Editing a minibinder against pyridoxamine 5'-phosphate oxidase

The starting design is a 64-residue minibinder that lays its third helix against pyridoxamine 5'-phosphate oxidase from a Chloroflexota bacterium. Nothing was tested in the lab: all structures and binding outcomes are computed.

Target: MNVISTEAQKRLETEQNIWMGSVRPDGRPHLAPIWFVWEAGKIYVSTDPKSVKAHNIQSNPRVVMALESGLKPVICEGSAETVSAPWPEEIIAAFLKKYEWDITKEEQYNQLIAITPDRWLVW

Starting design: SRRERRKKRKLLRRLERIEKKFAGTKKAEEAKENVARFEALVAQAEEEDLHDVGELIFQTFSQM

In silico complex, binder last:
């Protein structure tokens, strides 16, 4: 498991959007931007359980995550896992702080997914 | 399909409500432009993508 720089960690903390790549059951790729938080060495997203990305990780948990910049890339490969309620307080707090968004009151975008990185490509 | 049309109608109604919400505010013109772009996305989207499109709508207008 690679340790990433303080600069890369700060970008993960502050940048608003991350691209999430996932694989459909038939092998076709999917890519979509999403709000995220970086906490305790993992990336968390809260998404619609009926979305393509939520469906994809049921059959193939491998994902790629990339911040927006192509000049100073922060990219990781990792494994996605749905987080069962009750959710950790620090994750709830992180979404509140970053987006003023209380994910515990969300009725549609309420599947919390943890991505555990195992490989990084970082500028 | 009937399910696809229902989902698309739901998203179009959400976009209509959003445009009304921003009407008369400093962000009204930006909202109108974004609504038009999302209406085009909804029209061209396959049924499988509509929940992801709805998520993009939520994120865009929550940031405005």
């Amino acid at each position: 498991m690679n340790v990433i720089s303080t600069e890369a960690q700060k970008r993960l903390e502050t940048e608003q959007n991350i691209w999430m790549g996932s694989v459909r059951p038939d092998g076709r790729p999917h890519l979509a931007p999403i709000w995220f938080v970086w906490e305790a060495g993992k990336i968390y997203v809260s998404t619609d359980p009926k979305s393509v990305k939520a469906h994809n990780i049921q059959s193939n948990p491998r994902v790629v995550m990339a911040l927006e910049s192509g000049l100073k890339p922060v990219i990781c490969e990792g494994s996605a896992e749905t987080v069962s309620a009750p959710w950790p307080e620090e994750i709830i707090a992180a979404f509140l702080k970053k987006y003023e968004w209380d994910i515990t009151k969300e009725e549609q975008y309420n599947q919390l997914i943890a991505i555990t990185p195992d490989r990084w490509l970082v500028w | 399909s009937r399910r696809e049309r229902r989902k698309k109608r739901k998203l179009l109604r959400r976009l209509e409500r959003i445009e009304k919400k921003f009407a008369g505010t400093k962000k009204a013109e930006e909202a109108k432009e974004n609504v038009a772009r999302f209406e085009a996305l909804v029209a061209q989207a396959e049924e499988e993508d509509l929940h992801d499109v709805g998520e993009l709508i939520f994120q865009t207008f929550s940031q405005m």

Binder residues E48, H51, D52 and E55 face a polar patch that includes target R24, D48 and K53. Binder L56 rests on target P33, and F58 on target W101 and Y109. Binder Q59, S62 and Q63 line target W35, while R14 reaches from the first helix to target Y109.

Each variant is made from, and compared with, the working design, meaning the best so far. Edits always refer to binder positions.

Can I order E48L+E55R+S62G without losing binding? Binder E48 forms salt bridges with target R24 and R28, E55 bonds to target T47, D48 and K53, and S62 touches target W35.

Result: No, predicted binding drops sharply, and no reliable pose emerges. Losing two acids and placing arginine near target K53 may be responsible, but the edits cannot be separated.

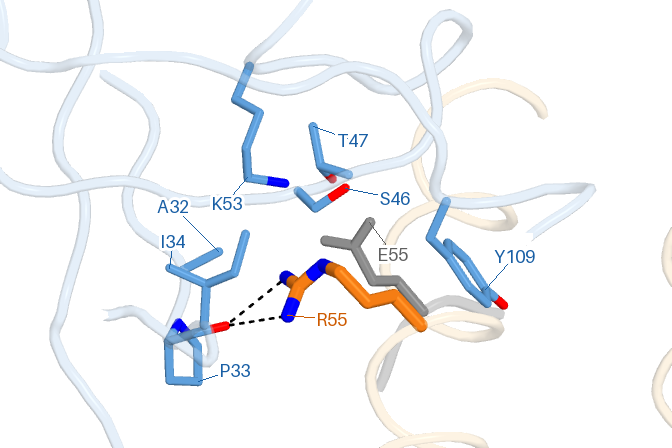
E55R near target T47, K53 and Y109, with the old side chain gray, the new one orange and target residues blue. Here and below, any dashes link polar atoms that lie close in one sampled model; only those that persist from model to model count as bonds in the text.

Should I prioritize Q63H? Binder Q63 lies against target W35.

Result: No particular reason; predicted binding is about the same. Histidine touches and hydrogen-bonds to target Q16 instead, apparently an even trade.

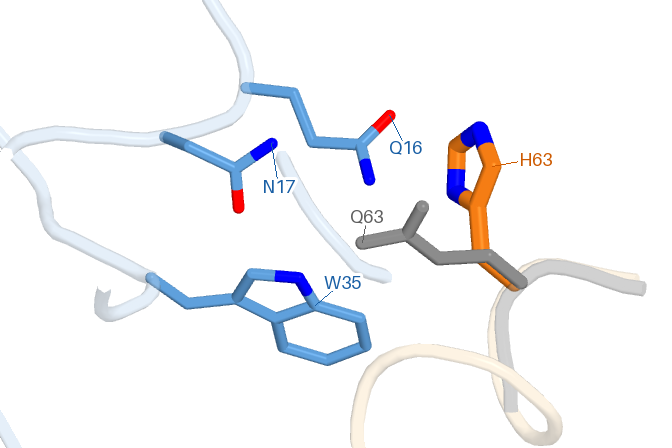
Q63H beside target Q16, N17 and W35.

Does E55T+Q59K+Q63R tend to improve or spoil binding? Binder E55 bonds to target T47, D48 and K53. Q59 and Q63 touch target W35, and Q59 also bonds to its backbone.

Result: It is predicted to spoil binding badly, leaving the pose uncertain. Threonine may be too short for the polar contacts, and two new positive charges may suit the W35 surface poorly.

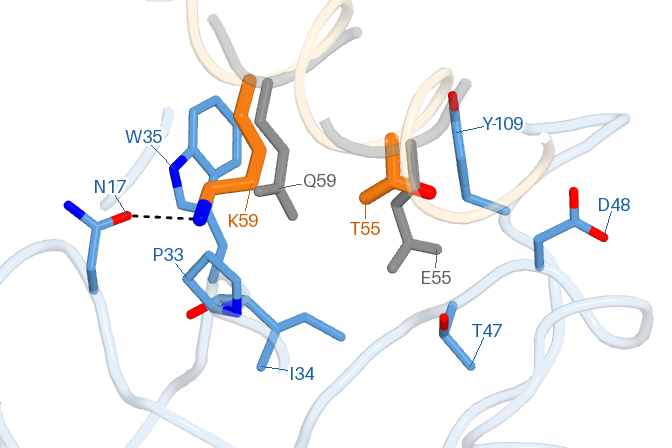
E55T and Q59K near target W35, T47 and Y109.

Can I safely order E55Q? Binder E55 lies against target T47 and Y109, hydrogen-bonds to T47 and the D48 backbone, and pairs with K53.

Result: Yes, predicted binding improves, and E55Q joins the working design. Glutamine gives up the salt bridge and the D48 bond but keeps target T47, touches I34 and bonds to the S46 backbone. Its own backbone bonds to target Y109. An amide can both donate and accept hydrogen bonds, and probably costs less to bury than a charge.

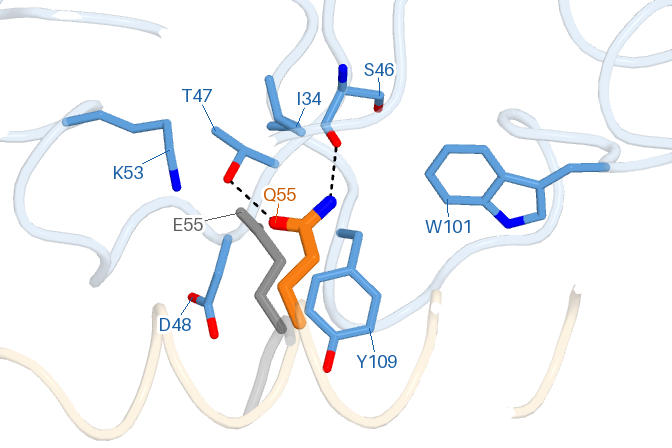
E55Q among target I34, S46, T47, K53 and Y109.

Should E48N+D52E+F58L be a priority? Binder E48 pairs with target R24, D52 pairs with target K53, and F58 rests on target W101 and Y109.

Result: No, predicted binding falls steeply. E52 keeps its salt bridge and reaches target H30, but N48 loses target R24 and L58 loses target W101. Either loss could matter.

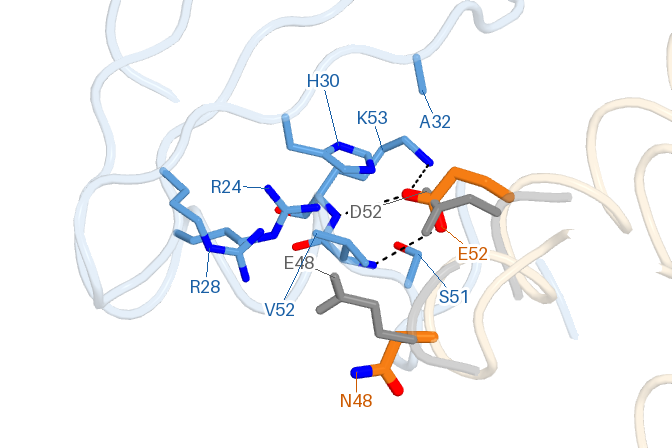
D52E and E48N near target R24, H30, V52 and K53.

Would Q55K help or harm binding? Binder Q55 touches target I34, T47 and Y109, with hydrogen bonds to S46, T47 and Y109.

Result: The model predicts severe harm. Lysine keeps the bonds to target S46 and Y109 and reaches W101, but loses I34 and T47. A positive charge is probably costly in this enclosed spot near target K53.

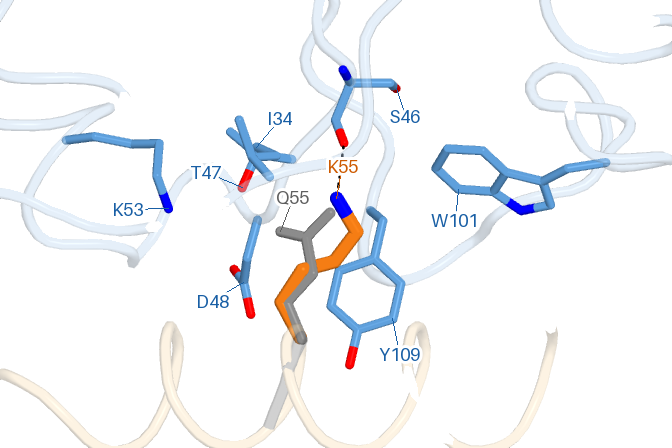
Q55K among target S46, T47, K53, W101 and Y109.

Can I order Q55W+Q59L+S62E and keep binding? Binder Q55 bonds to target S46, T47 and Y109, Q59 bonds to the target W35 backbone, and S62 touches that tryptophan.

Result: No, binding is expected to drop. W55 contacts target I34, W35, W101 and Y109 and bonds to the P33 backbone, while L59 and E62 both touch target W35. However, the original hydrogen bonds at 55 and 59 disappear, as does binder E48's salt bridge. The added packing seems not to repay those losses.

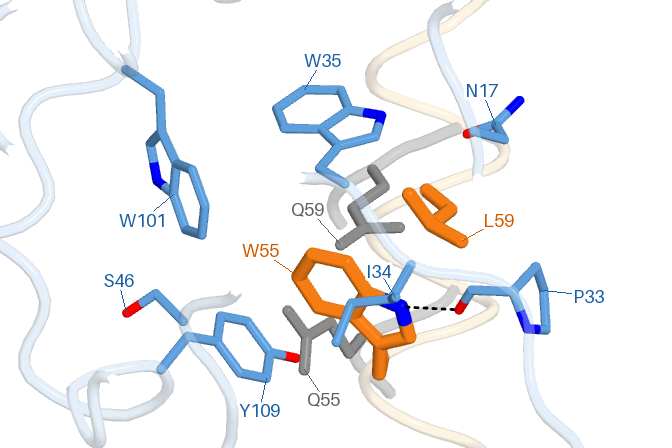
Q55W and Q59L near target P33, I34, W35 and W101.

Should I prioritize D52Q+F58Y+Q59R? Binder D52 pairs with target K53, F58 meets target W101 and Y109, and Q59 bonds to target W35.

Result: No, predicted binding falls far, with no dependable pose. Removing the charge that faces target K53 is one plausible cause among the three edits.

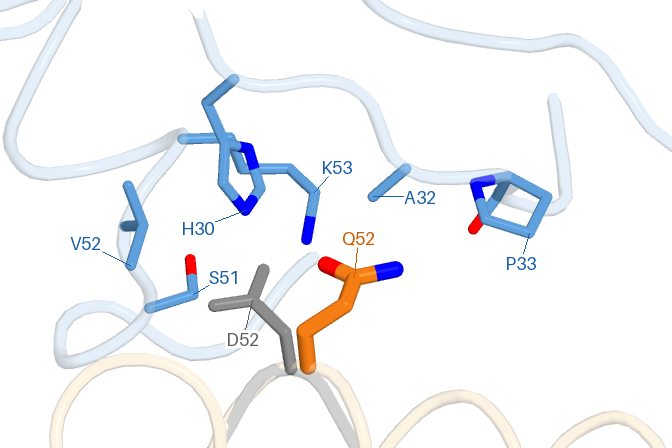
D52Q, laid onto the earlier design's pose, near target S51, V52 and K53.

With Q55 in place, does Q63H improve or spoil binding? Binder Q63 now only grazes target Q16 and W35.

Result: Neither, by prediction. Histidine bonds to target Q16 and touches W35, but binder S62 loses its W35 contact, which may offset the gain.

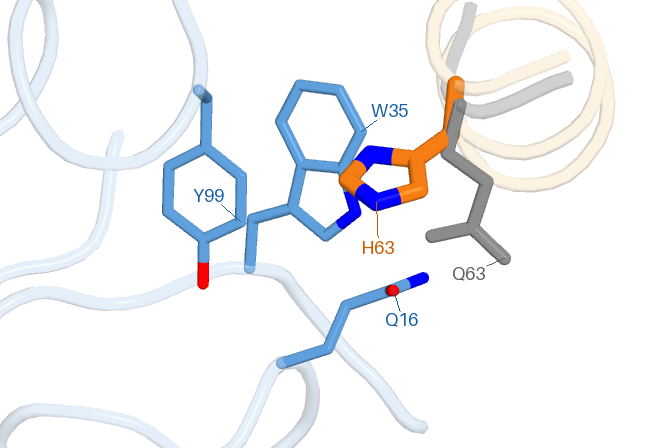
Q63H beside target Q16, W35 and Y99.

Is R14E+H51P+Q55E safe to order? Binder R14 bonds to target Y109, H51 bonds to target D48 and touches K50, and Q55 bonds to target S46, T47 and Y109.

Result: No, modelled binding drops. E14 makes no lasting contact, P51 touches only target K50, and E55 resumes its original contacts. Undoing the helpful E55Q probably contributes; the other edits cannot be judged here.

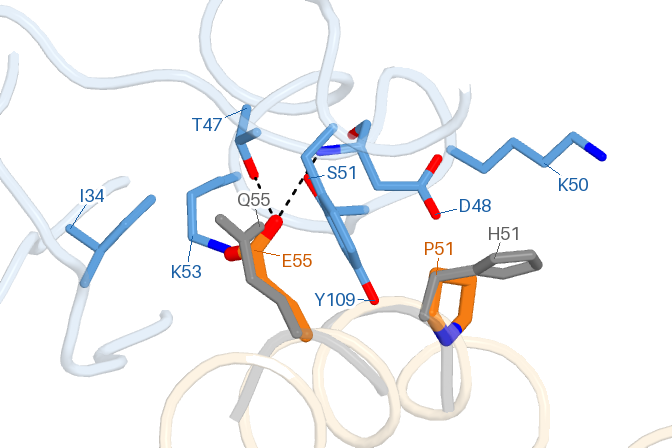
Q55E and H51P near target T47, D48, K50 and K53.

Does G54Y deserve priority? Binder G54 bonds to target Y109 through its backbone.

Result: No, predicted binding falls sharply. That bond survives, but binder Q55 loses its own to target Y109, and the new ring gains no contact. Glycine likely permits a close approach that a bulky side chain obstructs.

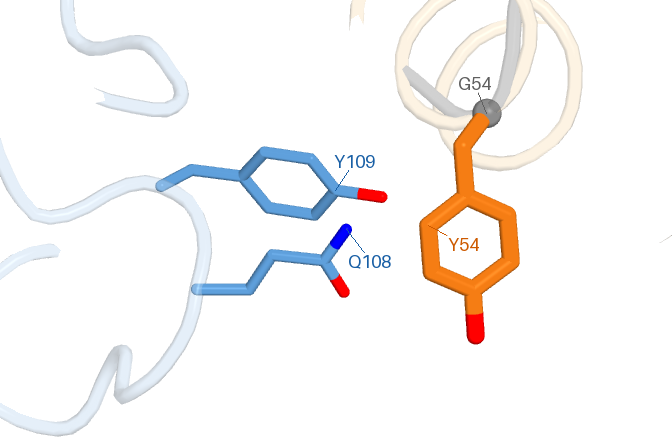
G54Y beside target Q108 and Y109.

Does H51P alone tend to improve or spoil binding? Binder H51 touches target D48 and K50 and hydrogen-bonds to D48.

Result: It is predicted to improve binding, and H51P is carried forward. Proline nestles against target D48, K50 and S51, although the hydrogen bond goes and binder D52 loses contact with target S51 and V52. The compact ring may fit this loop better or stiffen the start of the binder's helix. The earlier drop with H51P therefore probably came from its companion edits.

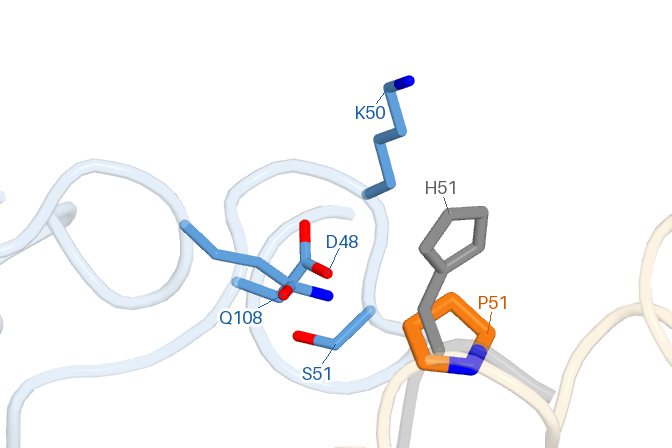
H51P against target D48, K50 and S51.

With P51 in place, can I order Q63H without losing binding? Binder Q63 now bonds to target Q16 and touches W35.

Result: Yes, predicted binding holds steady, so the working design keeps Q63. Histidine retains both contacts and adds target Y99, to no evident benefit.

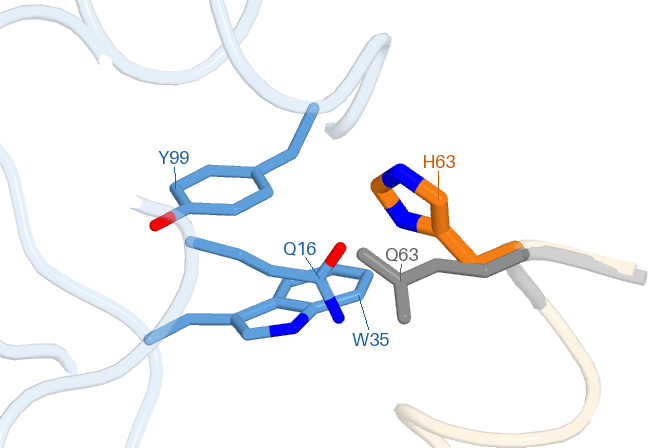
Q63H near target Q16, W35 and Y99.

Should I prioritize N34L+L56Y+Q63M? Binder N34, in the second helix, has no lasting target contact. L56 rests on target P33, and Q63 meets target Q16 and W35.

Result: Yes, predicted binding rises, and all three edits enter the working design. L34 stays off the target, Y56 still covers target P33, and M63 lies against target Q16 and W35 without a hydrogen bond. Aromatic rings stack well on proline, methionine suits tryptophan, and leucine favors helices, but no edit can be credited individually.

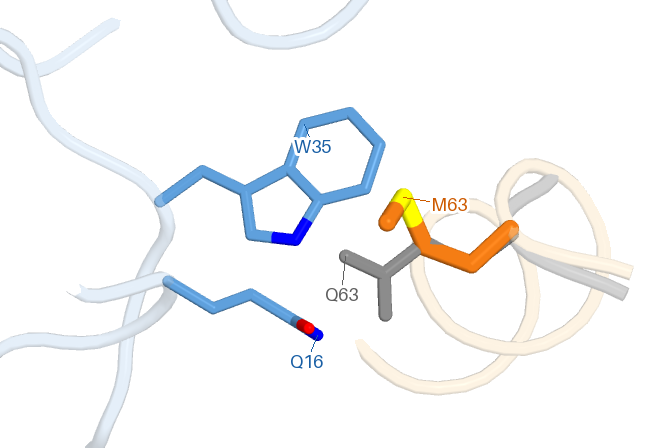
Q63M beside target Q16 and W35.

Would G54A+Y56D+F58Y improve or spoil binding? Binder G54 bonds to target Y109, Y56 covers target P33, and F58 rests on target W101 and Y109.

Result: It is expected to spoil binding. A54 loses the backbone bond, D56 scarcely reaches target P33, and Y58 trades packing against target W101 for a hydrogen bond. The looser fit seems to outweigh a new salt bridge from binder D49 to target R24.

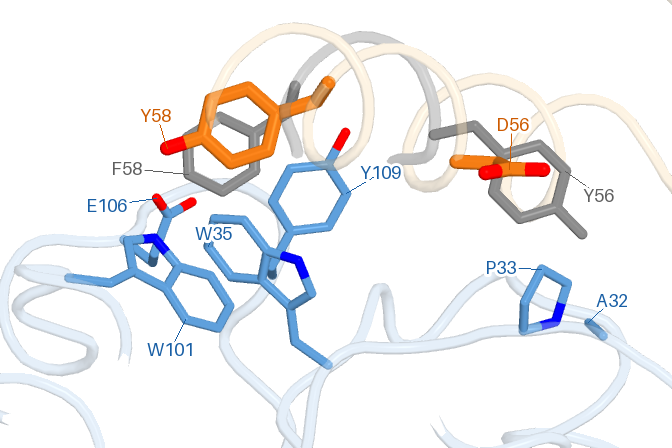
F58Y and Y56D near target P33, W101 and Y109.

Can I order F58T without worry? Binder F58 spans target W101 and Y109.

Result: No, predicted binding drops. Threonine keeps target Y109 but loses W101, despite gains at binder D49 and D52. It is probably too short and polar for this aromatic pair.

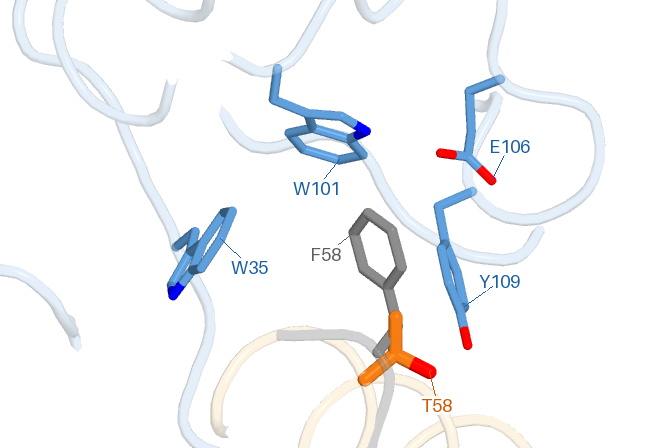
F58T near target W101 and Y109.

Should I prioritize F58M? Again the edit replaces the binder ring lying against target W101 and Y109.

Result: No particular reason; predicted binding is about unchanged, and F58 stays. Methionine reaches both target residues, suggesting that nonpolar reach matters more than aromaticity.

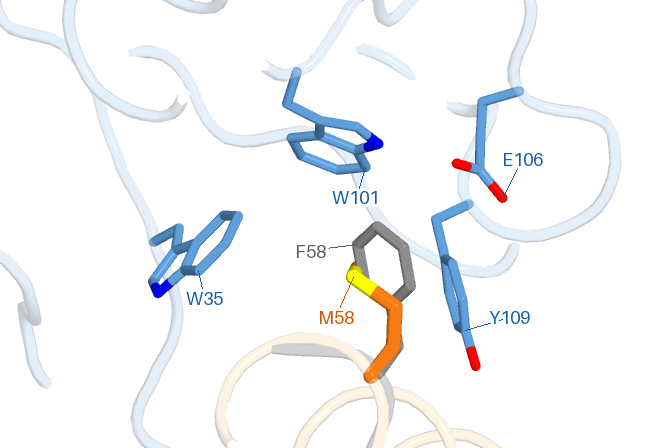
F58M near target W101 and Y109.

The best design carries N34L, H51P, E55Q, L56Y and Q63M. Its predicted binding is far better than the starting design's, and its interface is modelled with confidence.

Final design: SRRERRKKRKLLRRLERIEKKFAGTKKAEEAKELVARFEALVAQAEEEDLPDVGQYIFQTFSMM

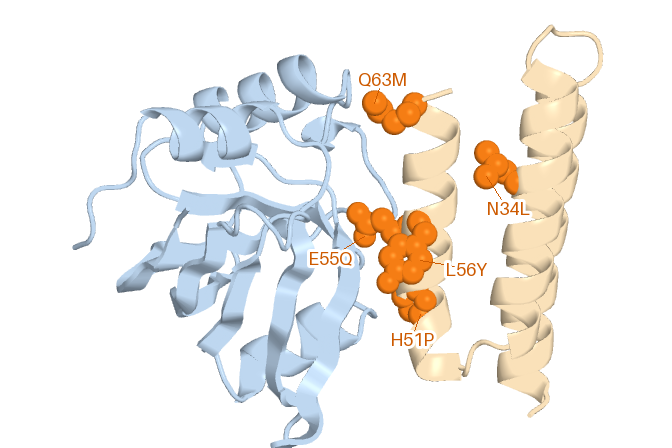
The whole final complex, with the target pale blue, the binder pale orange and side chains that differ from the start as orange spheres.

Against this target, the predictions favor a helix with neutral glutamine at binder position 55, bonding to target S46 and T47. They also favor compact proline at 51, glycine at 54 beside target Y109, and phenylalanine or methionine at 58 to span target W101 and Y109.

Other preferences rest on combined edits and are less certain: acids at binder 48 and 52 facing target R24 and K53, R14 bonding to target Y109, Q59 bonding to the target W35 backbone, and a large side chain at 56 over target P33. Binder position 63 appears tolerant, accepting glutamine, histidine or methionine.

The predictions argue against charge at binder 55, especially positive charge, against bulk at 54, and against a short polar residue at 58.